# Nanobody designs against an Oscillospiraceae leucine--tRNA ligase

The starting design is a 118-residue nanobody that sits mainly against the strands of its target, leucine--tRNA ligase from an Oscillospiraceae bacterium (possibly a single domain of it). All structures and binding outcomes here are computed predictions, with no experimental measurement behind them.

Target sequence: MTGKMACQNDWPSFDETKTAAATVEMAVQVGGKLKGTVILPADCDEETVKSAALKVEKVQKAAEGMQIVKTIYIKNRLINLIVKPQ

Starting design: QVQLVESGGGLVQPGGSLRLSCAASGFTFSGYLMNWYRQVPGQGLEWVTSILDPENKFYADSVKGRFTVSRDNPKSTVSLQMNSLKPEDTGVYYCMANAIFLEDDGHWGQGTQVTVSS

Folding the sequences together gives this model.
Amino acid sequence: MTGKMACQNDWPSFDETKTAAATVEMAVQVGGKLKGTVILPADCDEETVKSAALKVEKVQKAAEGMQIVKTIYIKNRLINLIVKPQ
Amino acid sequence: QVQLVESGGGLVQPGGSLRLSCAASGFTFSGYLMNWYRQVPGQGLEWVTSILDPENKFYADSVKGRFTVSRDNPKSTVSLQMNSLKPEDTGVYYCMANAIFLEDDGHWGQGTQVTVSS
């Protein structure tokens, strides 16, 4: 039985059941243009990754005056926020 | 040198179908997110669909259920099957490729005109 959460929320640096590969670096894009990266535990759900992406300064600047019409999430690789003017 | 060349646009009646194709060269095709955008008359550029692989396809709500994106990595092509076309689908359709981890503006084709009119 798995009690697994959407991803691990604990800092993974000293969970002895994990390797250094238990975190991943994911690209964060707005409209297909790279705005930064986030380093998070592997296998996070979309909402966790989106929350982290929205804290990236270049993402916040790119999203000013915009509404997000779609979130493209590819697990462990990419979150891309598709935007249009409000 | 990177090239994206769209084809398959044309004039079609409402309810009709078209299949767009985009031939790519000059980059490692399989590593790129492939996208279709359209420029609708009197409006800005609109995202239509994206594909990384068969398990990762994404559509704008306005086209979901009517449009199907696919890619053929050995042939370096991406295709857009457009069914049940409406006048509001009229526009110039652009193929666009972006790398996941490169900070660039992406690579754009020249576009192909789709006109849906009686």

Numbering is sequential along each chain and follows no antibody scheme. The binder's CDR3 hydrogen-bonds to target Q29 and G32 and forms salt bridges with target K33 and K58. CDR2 and framework W47 cover a largely hydrophobic patch of target I72, I74 and I82. Every mutation is in the binder, and each design is built on and compared with the working design, the best so far.

Design 1. M96→H + N98→Y + A99→L, all in CDR3. M96 grazes target G31, N98 hydrogen-bonds to target Q29 and the G32 backbone, and the A99 backbone bonds to Q29. The combination is predicted to be severely damaging. No reliable binding mode emerges, perhaps because bulkier side chains crowd this close polar contact.

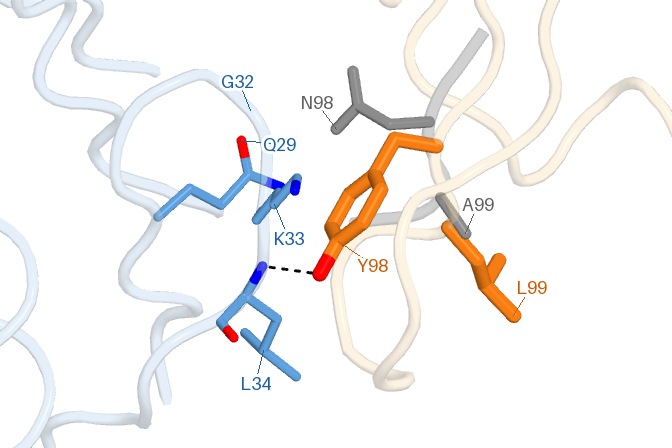
N98→Y and A99→L near target Q29, G32, K33 and L34, with old side chains gray, new ones orange and target residues blue. Here and below, any dashes link polar atoms that lie close in one sampled model; the description keeps to bonds found in a majority of the models.

Design 2. F58→M + N98→T + I100→N. F58 in CDR2 lies against target I72 and I74, N98 bonds to Q29 and G32, and I100 touches target L78 while its backbone bonds to Q29. A much weaker binder is expected. It cannot be placed with confidence, and the loss of an aromatic ring, an amide or a hydrophobic contact could each be responsible.

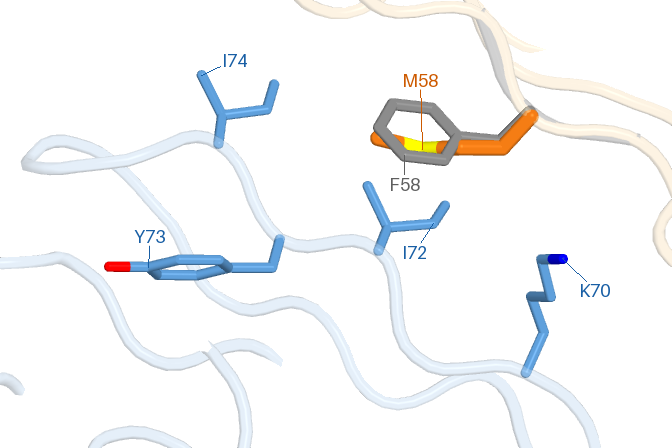
F58→M laid onto the earlier design's pose, near target K70, I72, Y73 and I74.

Design 3. N56→W + N98→Y + A99→Q. N56 in CDR2 rests on target I74, while N98 and A99 hold target Q29. These mutations are predicted to be highly damaging, leaving no dependable pose. N98→Y recurs from design 1, which makes it a suspect without isolating it.

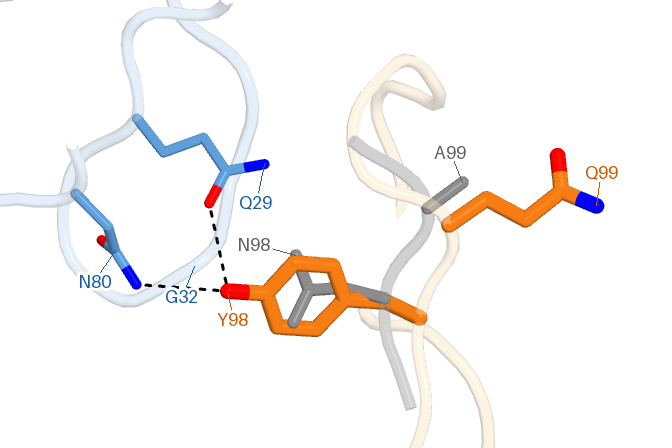
N98→Y and A99→Q near target Q29, G32 and N80.

Design 4. I100→V + G106→Y, both in CDR3. I100 contacts target Q29 and L78, whereas G106 has no lasting contact. The pair is predicted to be advantageous and enters the working design. V100 keeps the isoleucine's contacts, and Y106 now leans on target K33. A ring against the lysine's aliphatic stem is a plausible gain, though neither mutation is tested alone.

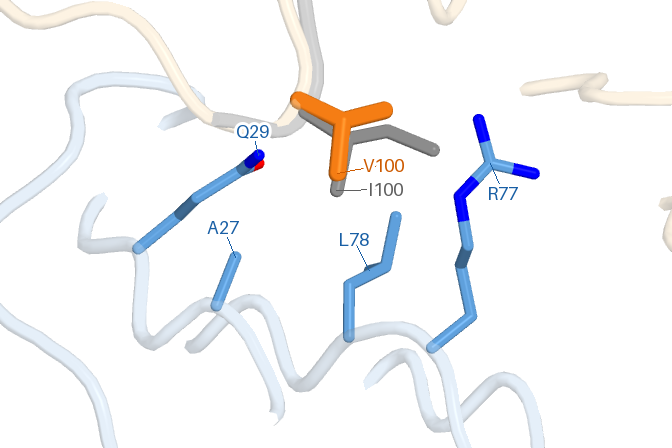
I100→V near target A27, Q29, R77 and L78.

Design 5. N56→L + Y106→A. N56 meets target I74, and Y106 meets target K33. The result is expected to be a far weaker binder. Its placement is too uncertain to read contacts from, so the cost could lie in either loop.

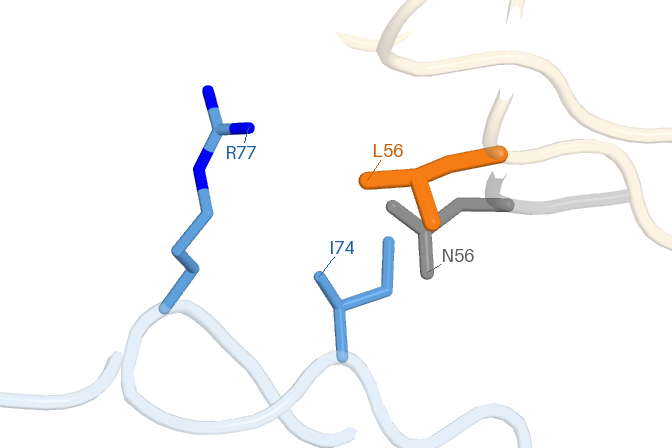
N56→L near target I74 and R77.

Design 6. L102→K, at a CDR3 position that only brushes target L34. This is expected to be a stronger binder, and it becomes the working design. K102 touches L34 just as lightly, and binder A99 loses its backbone bond to target Q29, so the contacts do not explain the gain.

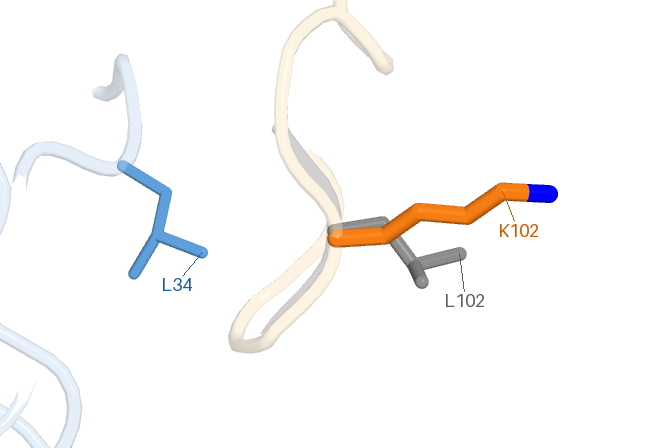
L102→K beside target L34.

Design 7. F58→L changes the ring lying on target I72 and I74. The prediction is that this is strongly damaging. L58 still reaches both isoleucines and adds target Y73, while binder L33 gains target L78. Since this mutation stands alone, it suggests that the patch needs a broad, flat ring and that hydrophobicity is not enough.

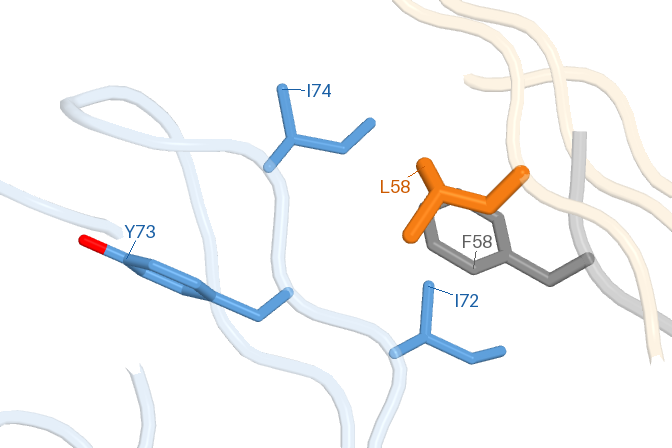
F58→L near target I72, Y73 and I74.

Design 8. N98→A + F101→R + Y106→A. N98 bonds to target Q29 and G32, F101 in CDR3 covers target E25, M26, A27 and T37, and Y106 touches target K33. The design is expected to be a much weaker binder. A98 loses the hydrogen bonds, R101 trades broad packing for a salt bridge and hydrogen bond to E25, and A106 still reaches K33. Elsewhere, the backbone bond to Q29 shifts from binder V100 to A99, binder D53 pairs with target R77, and binder L33 meets target N80. The new charge pairs apparently cannot replace what is lost.

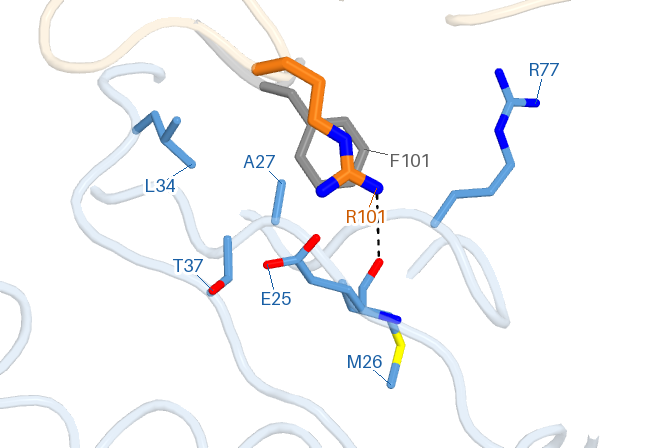
F101→R near target E25, M26, A27, L34, T37 and R77.

Design 9. N56→M + E103→I. N56 rests on target I74, and E103 in CDR3 forms a salt bridge with K58 on a target helix. Together they are predicted to be very damaging. M56 keeps the I74 contact and binder A99 regains its bond to target Q29, but I103 merely skims target L34. The missing salt bridge is a likely cause, although M56 may contribute.

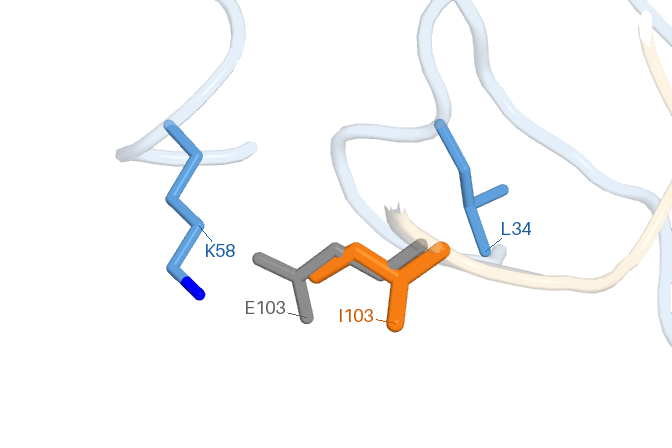
E103→I near target L34 and K58.

Design 10. Y59→E + N98→L. Y59 in CDR2 lightly touches target K70, and N98 bonds to target Q29 and G32. A far weaker binder is expected. E59 forms no salt bridge with K70, and L98 lies against Q29 and G32 without hydrogen bonds. Leucine is close to asparagine in size, so the missing amide probably matters.

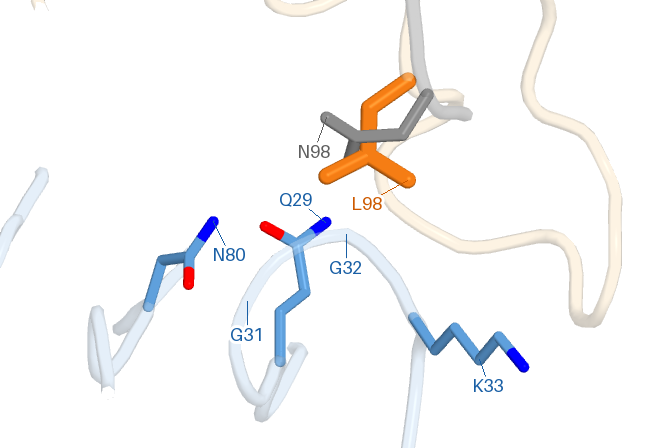
N98→L near target Q29, G31, G32, K33 and N80.

Design 11. L52→Y + D53→N + K57→I, all in CDR2. L52 contacts target I74, and the other two have no persistent partner. The set is predicted to be advantageous, and all three are carried forward. Y52 keeps I74 and both lies against and hydrogen-bonds to target R77, while N53 and I57 remain without steady contacts. Binder V100 also reaches R77, and A99 recovers its bond to target Q29. Tyrosine's ring and hydroxyl suit an isoleucine next to an arginine, but its share of the gain is not isolated.

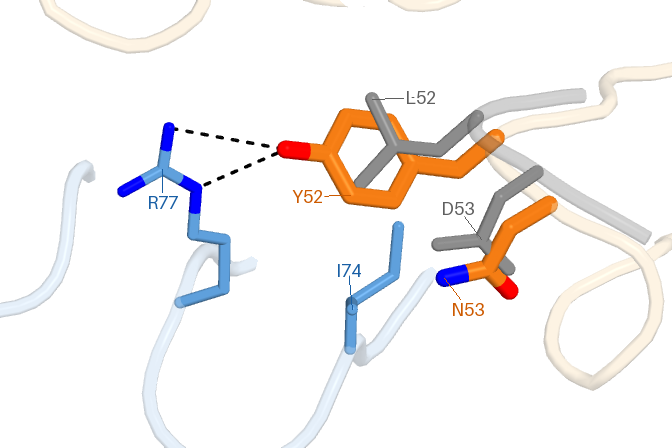
L52→Y and D53→N near target I74 and R77.

Design 12. V100→W. V100 sits against target R77 and L78, with its backbone bonded to Q29. This mutation is predicted to be severely damaging. W100 keeps those contacts, but binder F58 loses target I74, suggesting that the large indole nudges the nanobody out of its fit.

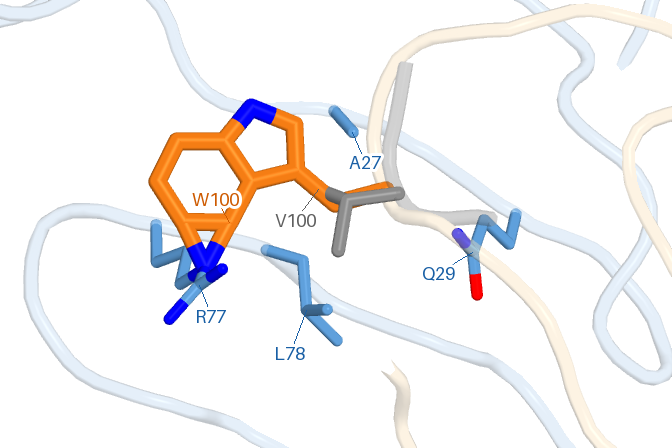
V100→W near target A27, Q29, R77 and L78.

Design 13. L33→F + Y59→E + F101→D. Binder L33 in CDR1 grazes target Q29, I74 and N80, Y59 grazes target K70, and F101 spans target E25, M26, A27 and T37. The variant is expected to be a much weaker binder and finds no convincing pose. D101 would remove the ring and put an acid near E25, though the other mutations may also cost.

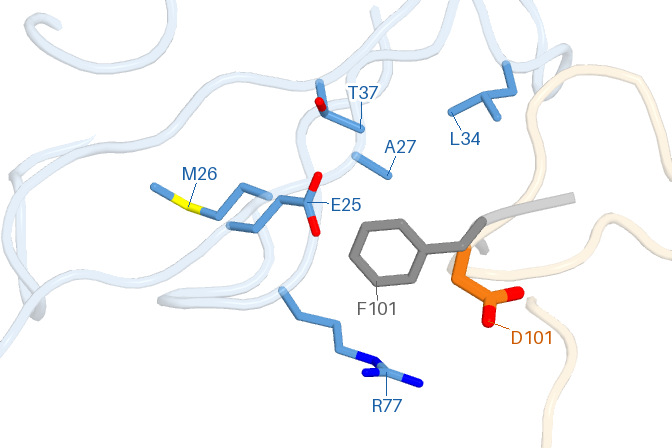
F101→D laid onto the earlier design's pose, near target E25, M26, A27, L34, T37 and R77.

Design 14. Y59→A removes a ring in marginal contact with target K70. It is predicted to be tolerated, with essentially no change, and the working design keeps Y59. A59 has the same faint contact, so the ring seems to contribute little.

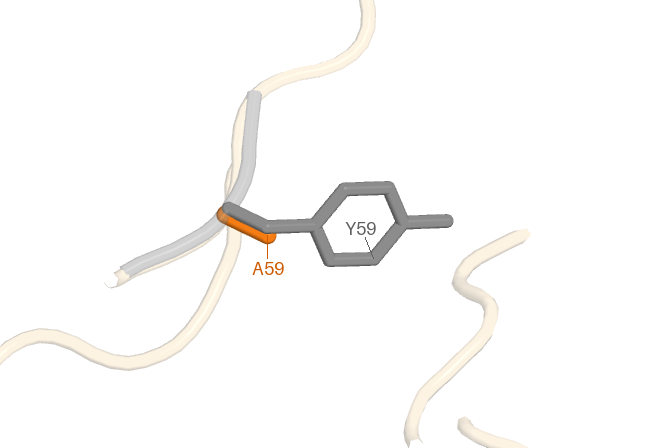
Y59→A, with no target residue close enough to be drawn.

Design 15. F58→M + Y106→F. F58 covers target I72 and I74, and Y106 leans on target K33. The pair is predicted to be heavily damaging. F106 retains K33, but M58 holds only I72. Binder V100 loses target R77, while binder D61 gains a salt bridge with target K70. In light of design 7, losing the ring at position 58 is the likelier cause.

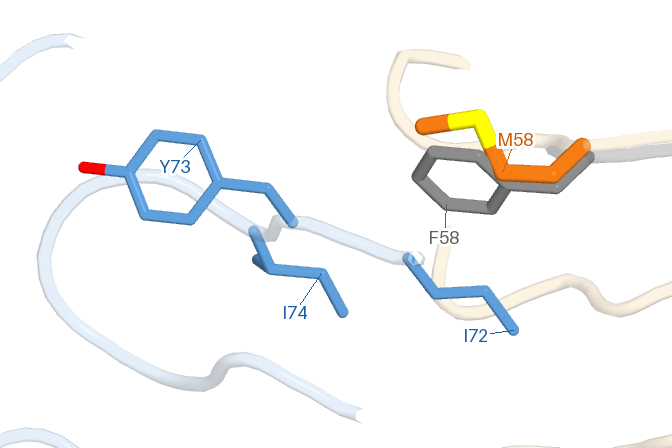
F58→M near target I72, Y73 and I74.

Design 16. Y52→R + N56→K + A99→V. Y52 engages target I74 and R77, N56 touches I74, and the A99 backbone bonds to target Q29. A far weaker binder is expected, with no trustworthy placement. The added positive charges near R77 may be repelled, though V99 could also interfere.

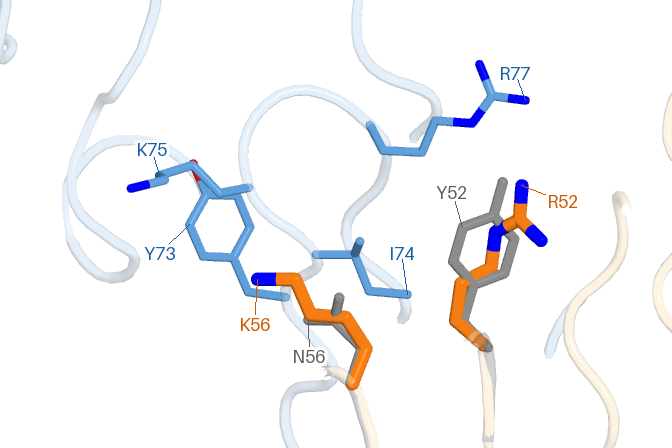
Y52→R and N56→K laid onto the earlier design's pose, near target Y73, I74, K75 and R77.

The best overall is design 11, which carries L52→Y + D53→N + K57→I + I100→V + L102→K + G106→Y. It is predicted to be a much stronger binder than the start, with a confidently modelled interface.

Final design: QVQLVESGGGLVQPGGSLRLSCAASGFTFSGYLMNWYRQVPGQGLEWVTSIYNPENIFYADSVKGRFTVSRDNPKSTVSLQMNSLKPEDTGVYYCMANAVFKEDDYHWGQGTQVTVSS

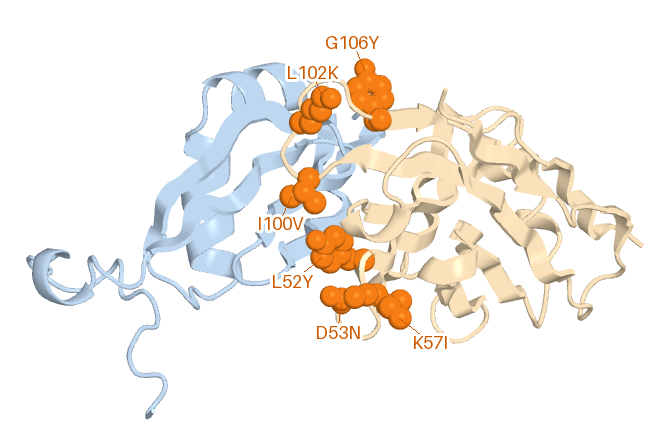
The final complex, with the target pale blue, the binder pale orange and side chains that differ from the start as orange spheres.

For this target, the predictions favor aromatic cover over the strands: binder F58 on target I72 and I74, Y52 on I74 and R77, and F101 across E25, M26, A27 and T37. Binder W47, never varied, lies on target K70, I72 and I82. In CDR3 they favor an amide at N98 for target Q29 and G32, small residues at 99 and 100 whose backbones bond to Q29, an acid at 103 for target K58, and probably a ring at 106 against target K33. Lysine is preferred to leucine at binder position 102 for unclear reasons, and position 59 accepts alanine.

The clearest things to avoid are leucine at binder position 58 and tryptophan at 100, each predicted to be very damaging alone. The predictions also disfavor charge at 101 and replacing N56, N98, A99 or E103, though that evidence comes only from combined mutations.